# Substitutions in an antibody Fv modelled against a DUF695 domain-containing protein

The target was a DUF695 domain-containing protein from unclassified Pelagibacteraceae, possibly a single domain of it.

Target sequence: MNFVGTTTYEGTKKDADELYSMFKDDLAKCTSSFEWAHIREGKMIFIANVTDEEKFYALFEDQRSKDWNAKFNAKDEAWKLEKIM

Starting Fv, numbered sequentially along each chain: VH: DVQLQESGPSLVKPSQTLSLTCSVTGDTSSLDELSWIRKFPGNRLEYMGYVTKDGKTFYNPSLKSRISITRDTSKNQYYLDLNSVTTEDTATYYCANLKNGYWGQGTLVTVSA VL: DIVLTQSPATLSVTPGNSVSLSCRASQSVLFLLHWYQQKSHESPRLLIKYFKFRASGIPSRFRGRGRGTRFRLSINSVETEDFGMYFCQQSKEEPVTFGGGTKLEIK

Co-folded model of the target and the binder:
């Protein structure tokens, strides 16, 4: 795993499920592993092994991302991971 | 192997509507949206707005209700209308697909009485 | 709107020397910052996408760095063809915005 990120949003867990559903196939094209979970209503986390960073970054400006983010006032944070164990 | 080309008048009088056409040739399957950008004297770039292939639009709030961007899918043409122009609208106008980095050659439009 | 502030406004350089151009965003744009070159009488040319990825056909002397609010474009061993305007552009939030530009000119 080389990336972790969080998203806060003004919506429900179902809204986050829909976001993942919209991008599931796109994520498969640029990651060898992508796992995500609800932290709570309005916050989710992902951890991924990104194999194509350029394609991965492009998903953040995809029209579907922009629309979802605007609808739910979403704020993203992301970090690169360094494996220590 | 996508080409964008702007066309329209080079001179427009104040208070009139500036109307430009962007003609697209080549493999258009990769164009998810078409944007209009203008460059003022002094090299300042301003993003004006876009239309997507499914017809969704976005307009820069700085242009308010003066701007309209439309598309004719049968002609592979995109249109910019900017109403009620003033001399401050004098600029070089570009159509572009920013995702792929395709830009037209630009067309200079002067707004003068 | 996200304001992109480029510095310096003008940069004079002798061919063969290296330069670094700065772009600062008024709030985080994550990695959604891009660089363009525009020579006189030409359309903008995409140099760098997503802060670090060179566009097709862009020489390796162009290198991008940064993330968040602070970004740099480096040009190692400037060539005479490199003179012109350089703009940063963000795609994190609408409207898309551009920096004010850095003019790279011969010393």
């Amino acid at each position: 795993m080389n990336f972790v990120g969080t998203t806060t949003y003004e919506g429900t867990k179902k809204d986050a499920d829909e976001l993942y559903s919209m991008f599931k196939d796109d994520l498969a094209k640029c990651t060898s592993s992508f796992e995500w979970a609800h932290i709570r209503e309005g916050k989710m986390i992902f951890i991924a092994n990104v194999t194509d960073e350029e394609k991965f970054y492009a998903l953040f400006e995809d029209q579907r991302s922009k629309d979802w983010n605007a609808k739910f006032n979403a704020k993203d944070e992301a970090w690169k991971l360094e494996k220590i164990m | 192997d996508v080409q964008l080309q702007e066309s329209g008048p080079s001179l427009v009088k104040p208070s009139q509507t500036l109307s430009l056409t962007c003609s697209v040739t080549g493999d258009t399957s990769s164009l998810d949206e078409l944007s209009w950008i203008r460059k003022f004297p002094g090299n300042r770039l301003e993003y004006m707005g876009y239309v997507t292939k499914d017809g969704k639009t976005f307009y820069n709030p700085s242009l308010k209700s003066r701007i309209s961007i439309t598309r004719d899918t049968s002609k592979n043409q995109y249109y910019l209308d900017l109403n009620s122009v003033t001399t401050e609208d004098t600029a070089t106008y570009y159509c572009a697909n920013l995702k792929n980095g395709y830009w037209g050659q630009g067309t200079l439009v002067t707004v003068s009485a | 709107d996200i304001v992109l502030t480029q510095s310096p406004a003008t940069l004079s350089v002798t061919p063969g020397n290296s330069v670094s151009l700065s772009c600062r965003a008024s709030q985080s744009v994550l990695f959604l910052l891009h660089w363009y070159q525009q020579k006189s009488h030409e359309s903008p040319r995409l140099l760098i996408k997503y802060f670090k990825f060179r566009a097709s056909g862009i020489p390796s002397r162009f290198r991008g760095r940064g993330r968040g609010t602070r970004f740099r474009l480096s040009i190692n061993s400037v060539e005479t063809e490199d003179f012109g305007m350089y703009f940063c552009q963000q795609s994190k939030e609408e409207p898309v915005t551009f920096g004010g530009g850095t003019k790279l000119e011969i010393k």

All structures were computed, and each change in binding reflects a model's assessment of the mutant's interface rather than a measurement.

## The light-chain loops and the target helices

Changing VL phenylalanine 53 to glutamine was expected to reduce affinity relative to the starting design, which served as the first reference. In CDR-L2, the phenyl ring had rested against Glu53, Glu54 and Tyr57 on a target helix, whereas glutamine only grazed them. The patch probably suited a nonpolar side chain, able to cover the tyrosine ring and the glutamate methylenes.

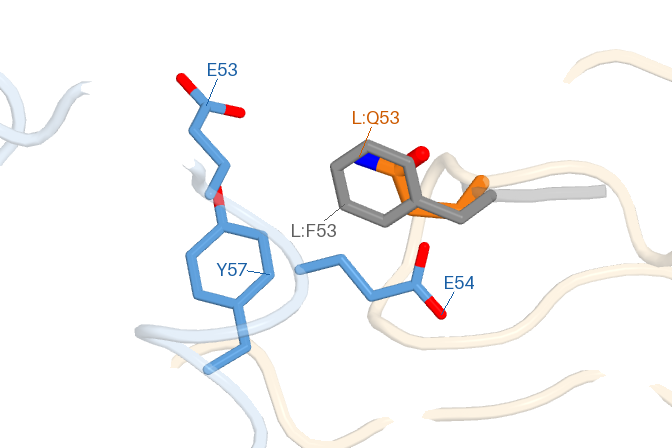
VL phenylalanine 53 to glutamine beside target Glu53, Glu54 and Tyr57, with the old side chain gray, the new one orange and target residues blue. These views use one predicted model apiece and draw its polar contacts as dashes; the text counts only contacts that most of the models share.

VL serine 91 to aspartate, in CDR-L3, was strongly disfavored by the calculation. Serine had hydrogen-bonded to target Glu61, and the mutant could not be placed reliably on the target. Repulsion between neighboring carboxylates was a plausible cause, as was the added bulk.

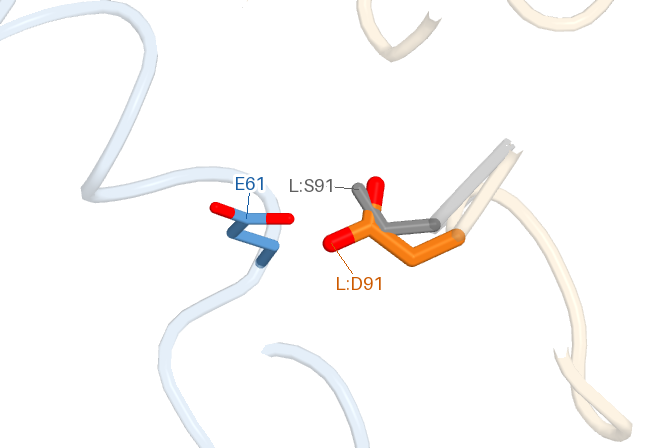
VL serine 91 to aspartate near target Glu61, superposed on the earlier pose.

The predicted effect of VL glutamate 94 to aspartate was positive, and this mutant became the reference. Both acids formed a salt bridge with target Lys66, while VL Leu30 gained packing against target Asp76. Being one methylene shorter, aspartate may have held the ion pair with less flexibility.

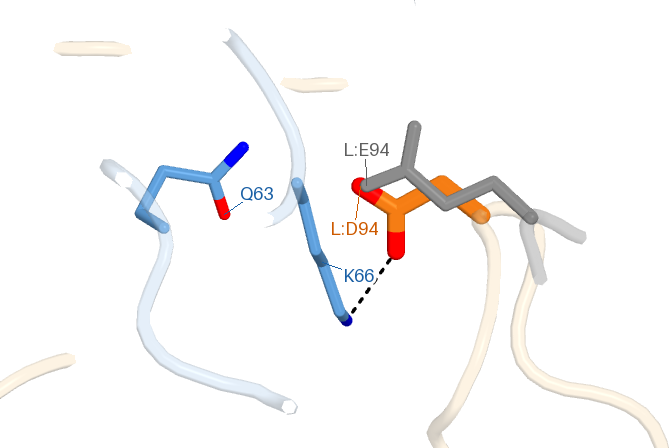
VL glutamate 94 to aspartate with target Gln63 and Lys66.

The mutant carrying VL lysine 92 to glutamine ranked far worse and yielded no dependable model of the complex. This CDR-L3 lysine had only brushed target Lys66, Asn69 and Asp76, too little to explain the size of the loss. Its positive charge may have mattered near the acidic Asp76.

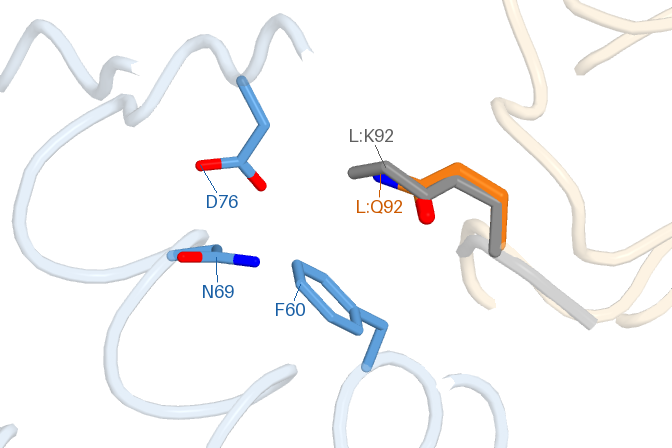
VL lysine 92 to glutamine near target Phe60, Asn69 and Asp76, superposed on the earlier pose.

VL serine 91 to leucine was predicted to diminish binding sharply. In the current reference, serine packed against and hydrogen-bonded to target Glu61, and its backbone bonded to target Lys66. Leucine retained only the packing, which suggested that a bulky hydrocarbon disturbed this polar site.

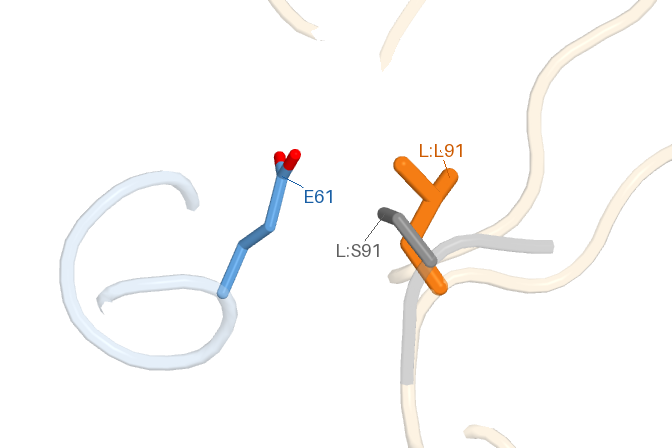
VL serine 91 to leucine beside target Glu61.

Together, VL tyrosine 50 to methionine and VL lysine 52 to tyrosine had a strongly negative predicted effect, leaving the binding mode unresolved. Tyr50 had lain across target Glu54, Tyr57, Ala58 and Glu61, hydrogen-bonding to the last. Lys52 had formed a salt bridge with target Glu53, though close to the like charge of target Lys80. The substitutions removed both a hydroxyl and a positive charge from CDR-L2 positions facing an acidic helix, and their shares of the loss could not be separated.

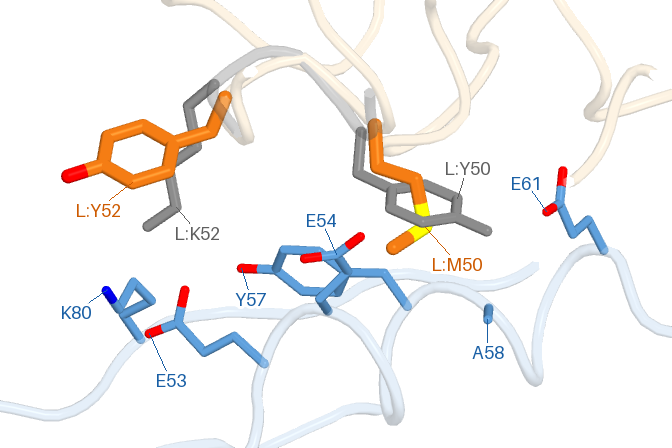
VL tyrosine 50 to methionine and lysine 52 to tyrosine near target Glu53, Glu54, Tyr57, Ala58, Glu61 and Lys80, superposed on the earlier pose.

## The polar region around target Glu61, Gln63 and Lys66

VL serine 91 to glycine with VL glutamate 93 to glutamine was expected to enhance affinity, and both were carried forward. Glycine gave up the serine's hydrogen bonds and only skimmed target Glu61 and Lys66. Gln93 lightly touched Lys66, where the glutamate had made no lasting contact. Meanwhile, VL His34 gained a hydrogen bond to Glu61, VL Asp94 gained one to target Gln63, and VH Tyr50 packed against Gln63. Removing a side chain may have let its neighbors settle closer, although removing a negative charge could also have helped.

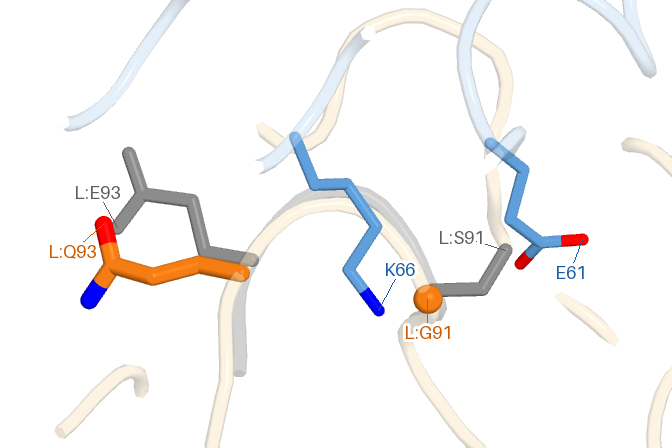
VL serine 91 to glycine and glutamate 93 to glutamine with target Glu61 and Lys66.

The calculation heavily disfavored VL histidine 34 to serine combined with VL aspartate 94 to glutamate. In CDR-L1, serine lost the histidine's hydrogen bond to target Glu61, while Glu94 surrendered the bond to target Gln63 and the salt bridge to target Lys66. The surrounding contacts shifted: VH Glu33 paired with Lys66, VL Lys49 switched from target Glu54 to Glu61, and VL Leu32 stopped packing against Glu61. The new ion pairs apparently did not compensate for what was lost.

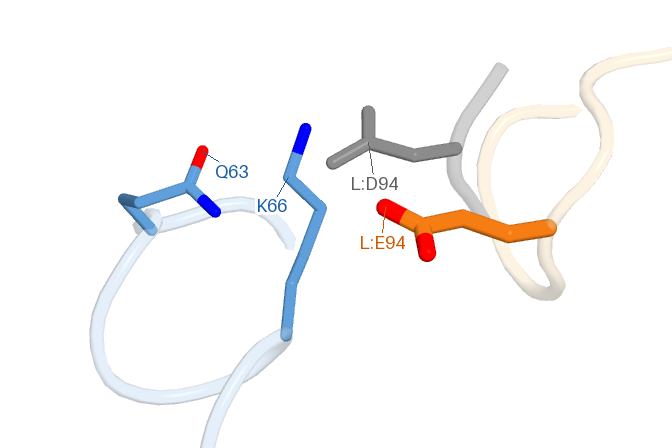
VL aspartate 94 to glutamate with target Gln63 and Lys66.

VH glutamate 33 to histidine was predicted to boost binding and gave the next reference. The CDR-H1 glutamate had scarcely reached target Gln63, whereas histidine hydrogen-bonded to it. A largely neutral partner for the amide seemed to suit this site, even though VL Asp94 now lay near the like charge of target Asp67.

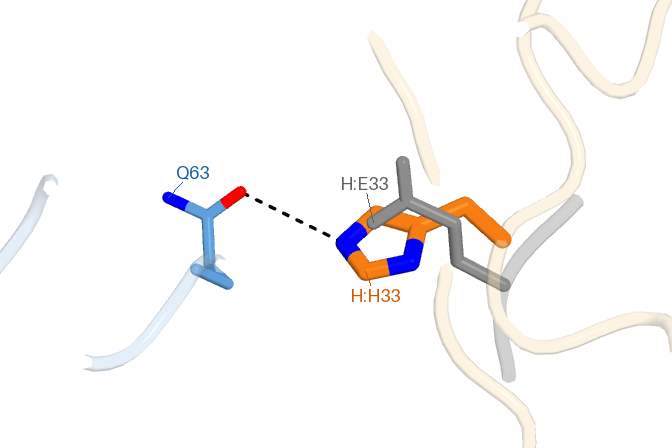
VH glutamate 33 to histidine beside target Gln63.

## The aromatic patch at target Tyr57 and Phe60

VL leucine 30 to threonine with VL phenylalanine 31 to valine ranked about level with the reference and was not retained. Threonine lost the leucine's packing against target Asp76. Valine still met target Tyr57 but, unlike phenylalanine, did not pack against target Phe60, and VL Phe51 also lost its packing on Tyr57. The tolerance of these losses suggested that this part of CDR-L1 did not require large side chains.

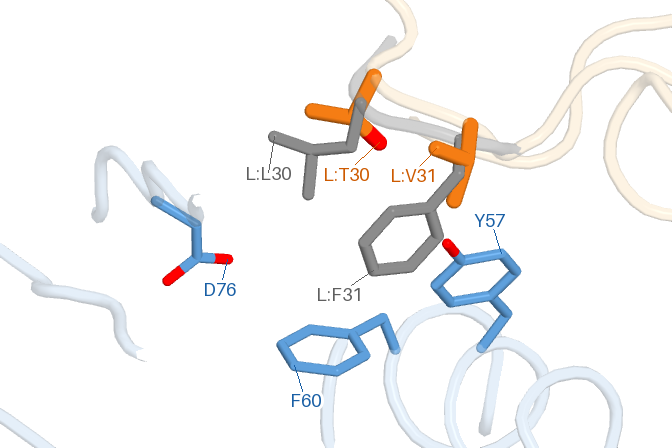
VL leucine 30 to threonine and phenylalanine 31 to valine with target Tyr57, Phe60 and Asp76.

The predicted effect was negative for VL phenylalanine 31 to tryptophan with VL aspartate 94 to leucine. Tryptophan extended the packing from target Tyr57 and Phe60 to target Phe3, Phe56 and Ala78, and hydrogen-bonded to the Tyr57 backbone. VH Tyr50 and VL Leu30 also gained contacts. Leu94, however, merely leaned on target Lys66, without the salt bridge or the bond to target Gln63. These polar losses may have outweighed the broader packing, but tryptophan was not tested alone.

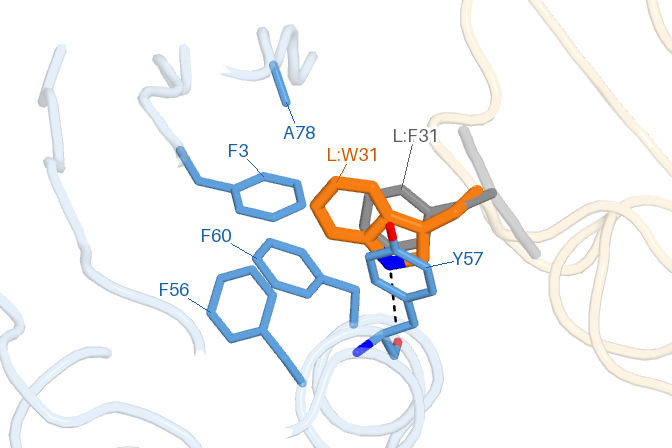
VL phenylalanine 31 to tryptophan among target Phe3, Phe56, Tyr57, Phe60 and Ala78.

VL phenylalanine 53 to leucine left predicted affinity essentially unchanged, so phenylalanine stayed. Leucine no longer packed against target Glu53 but still covered target Glu54 and Tyr57, while VL Lys52 and VL Leu30 gained packing. Set beside the glutamine mutant, this implied that nonpolar character mattered more here than aromaticity.

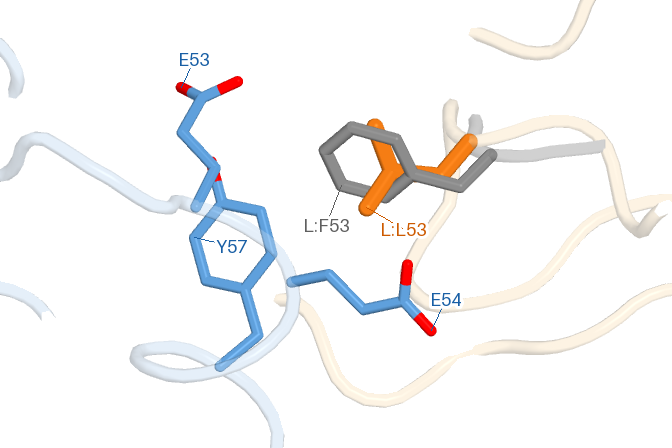
VL phenylalanine 53 to leucine with target Glu53, Glu54 and Tyr57.

## The residues facing target Glu61 and Gln63

Combining VL tyrosine 50 to proline with VL glycine 91 to leucine was expected to reduce affinity severely, and no credible complex emerged. Proline could supply neither the tyrosine's broad cover of the target helix nor its hydrogen bond to target Glu61, and may have distorted CDR-L2. Leucine added bulk where glycine had just grazed target Glu61 and Lys66. Because Leu91 had already been costly alone, the loss could not be assigned to proline.

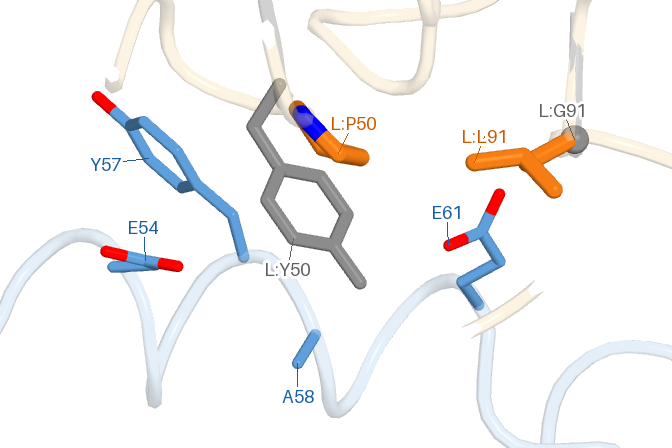
VL tyrosine 50 to proline and glycine 91 to leucine near target Glu54, Tyr57, Ala58 and Glu61, superposed on the earlier pose.

VL histidine 34 to asparagine ranked worse. Asparagine made only marginal contact with target Glu61, to which histidine had hydrogen-bonded. VH Tyr50 and VL Asp94 also lost contacts with target Gln63, and VL Lys49 lost its salt bridge to target Glu54. Like serine, asparagine was probably too short to replace the imidazole.

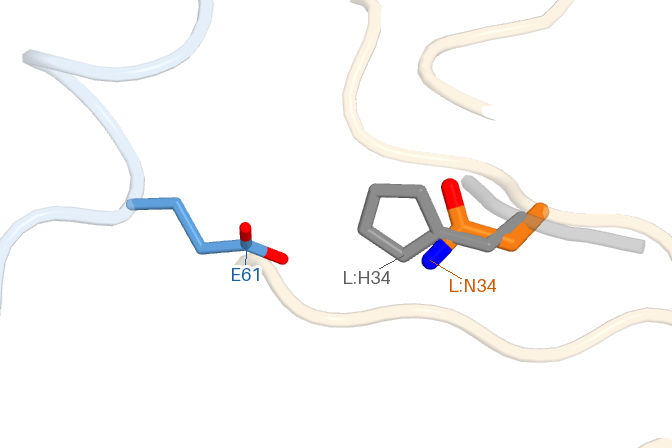
VL histidine 34 to asparagine beside target Glu61.

VH histidine 33 to glutamine with VL glutamine 93 to tyrosine was favored by the calculation, and the pair entered the reference. Gln33 preserved the hydrogen bond to target Gln63. Tyr93 extended a light contact with target Lys66 to target Ala74 and Lys75. In addition, VL Leu30 packed against target Phe60 and Glu77, and the VL Gly91 backbone bonded to Lys66. The gain may have come from a closer overall fit, and neither substitution could be credited alone.

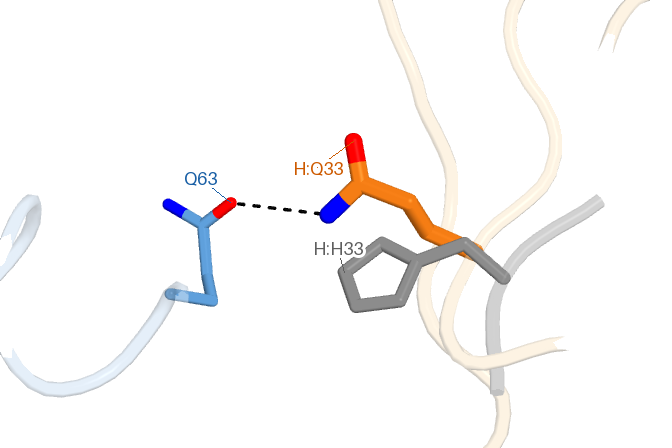
VH histidine 33 to glutamine beside target Gln63.

## CDR-L3 and the surroundings of target Lys66

VL glycine 91 to threonine was predicted to diminish binding. Threonine packed against and hydrogen-bonded to target Glu61, but the glycine's backbone bond to target Lys66 was lost. Even a small polar branch appeared to cost more than its new contacts returned.

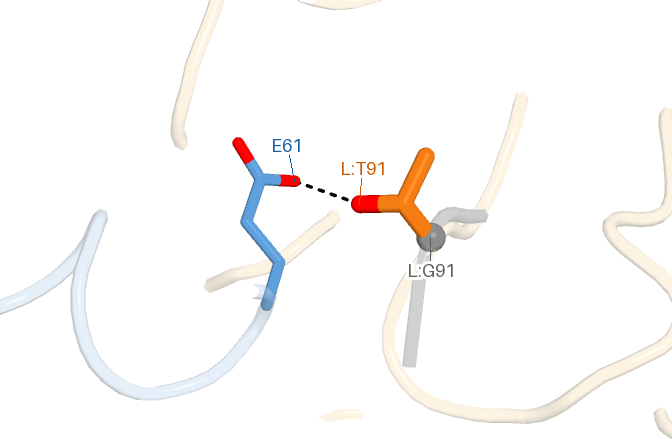
VL glycine 91 to threonine beside target Glu61.

The predicted effect of VH threonine 52 to aspartate with VL tyrosine 93 to glutamine was neutral, and the reference stood. Neither residue at position 52, in CDR-H2, engaged the target consistently. Gln93 kept only the glancing contact with target Lys66, while the Gly91 backbone bond and the packing of VL Leu30 against target Phe60 and Glu77 disappeared. Unless the substitutions offset each other, Tyr93 and these contacts contributed little.

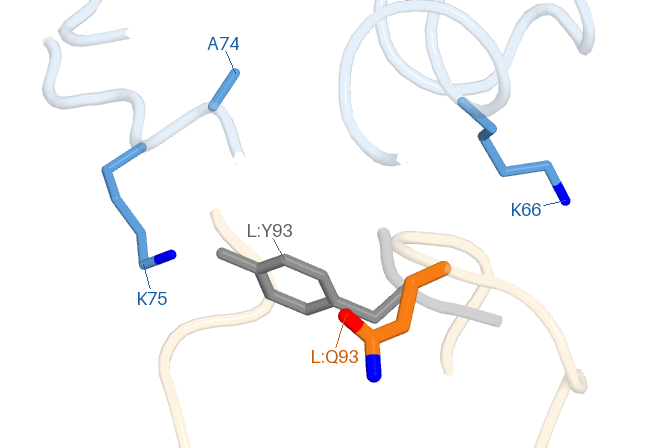
VL tyrosine 93 to glutamine with target Lys66, Ala74 and Lys75.

VL glycine 91 to isoleucine was disfavored by the calculation. Isoleucine kept the backbone bond to target Lys66 and packed against target Glu61, but VL His34 lost its hydrogen bond to Glu61. The backbone bond alone was thus insufficient, and crowding offered the best common explanation for the results with larger residues here.

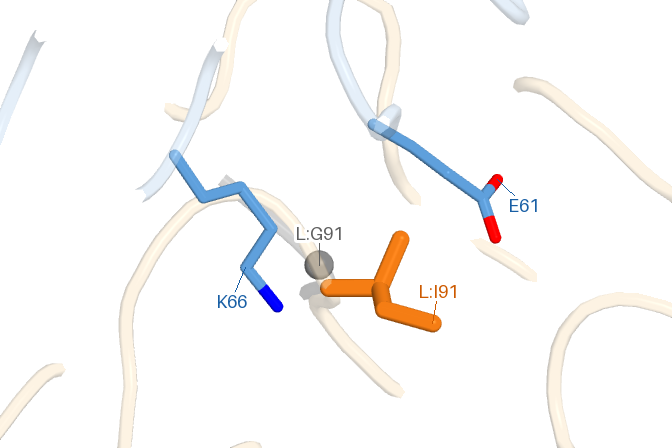
VL glycine 91 to isoleucine with target Glu61 and Lys66.

## The resulting interface

The best design carried VH glutamate 33 to glutamine, VL serine 91 to glycine, VL glutamate 93 to tyrosine and VL glutamate 94 to aspartate. It ranked far better than the starting Fv, and its interface was predicted with confidence.

Final sequence: VH: DVQLQESGPSLVKPSQTLSLTCSVTGDTSSLDQLSWIRKFPGNRLEYMGYVTKDGKTFYNPSLKSRISITRDTSKNQYYLDLNSVTTEDTATYYCANLKNGYWGQGTLVTVSA VL: DIVLTQSPATLSVTPGNSVSLSCRASQSVLFLLHWYQQKSHESPRLLIKYFKFRASGIPSRFRGRGRGTRFRLSINSVETEDFGMYFCQQGKYDPVTFGGGTKLEIK

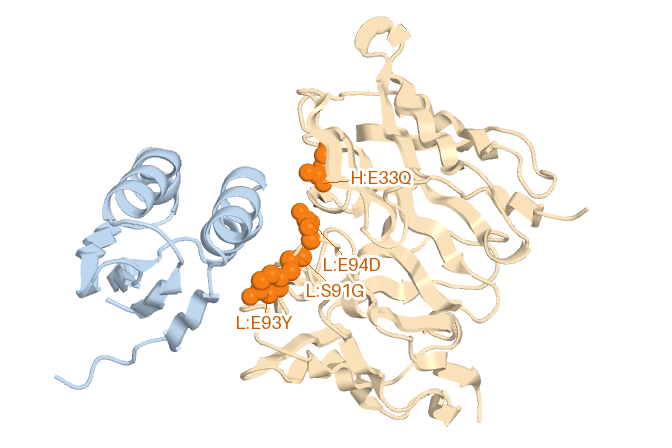
The final complex, with the target pale blue, the Fv pale orange and side chains differing from the start as orange spheres.

The predictions favored a binder whose light chain covered the target's acidic helical face. Target Glu61 was best served by hydrogen bonds from VL His34 and VL Tyr50, with glycine leaving room at VL position 91. Target Tyr57 and Phe60 were met by nonpolar side chains, with phenylalanine or leucine suitable at VL position 53 and some latitude in size at VL positions 30 and 31.

Complementary charges surrounded this center. VL Asp94 paired with target Lys66, and VL Lys92 with target Asp76. VL Lys49 in the framework, VL Lys52 and VH Lys56 met target Glu54, Glu53 and Asp67, respectively, although none of these was varied alone. For target Gln63, the calculation preferred a hydrogen-bonding histidine or glutamine at VH position 33, alongside VH Tyr50.

The predictions argued against anything larger than serine at VL position 91, shortening VL His34, neutralizing VL Lys92 and placing a polar amide at VL position 53. Replacing VL Tyr50 or VL Asp94 also appeared unwise, though that evidence came mainly from paired substitutions.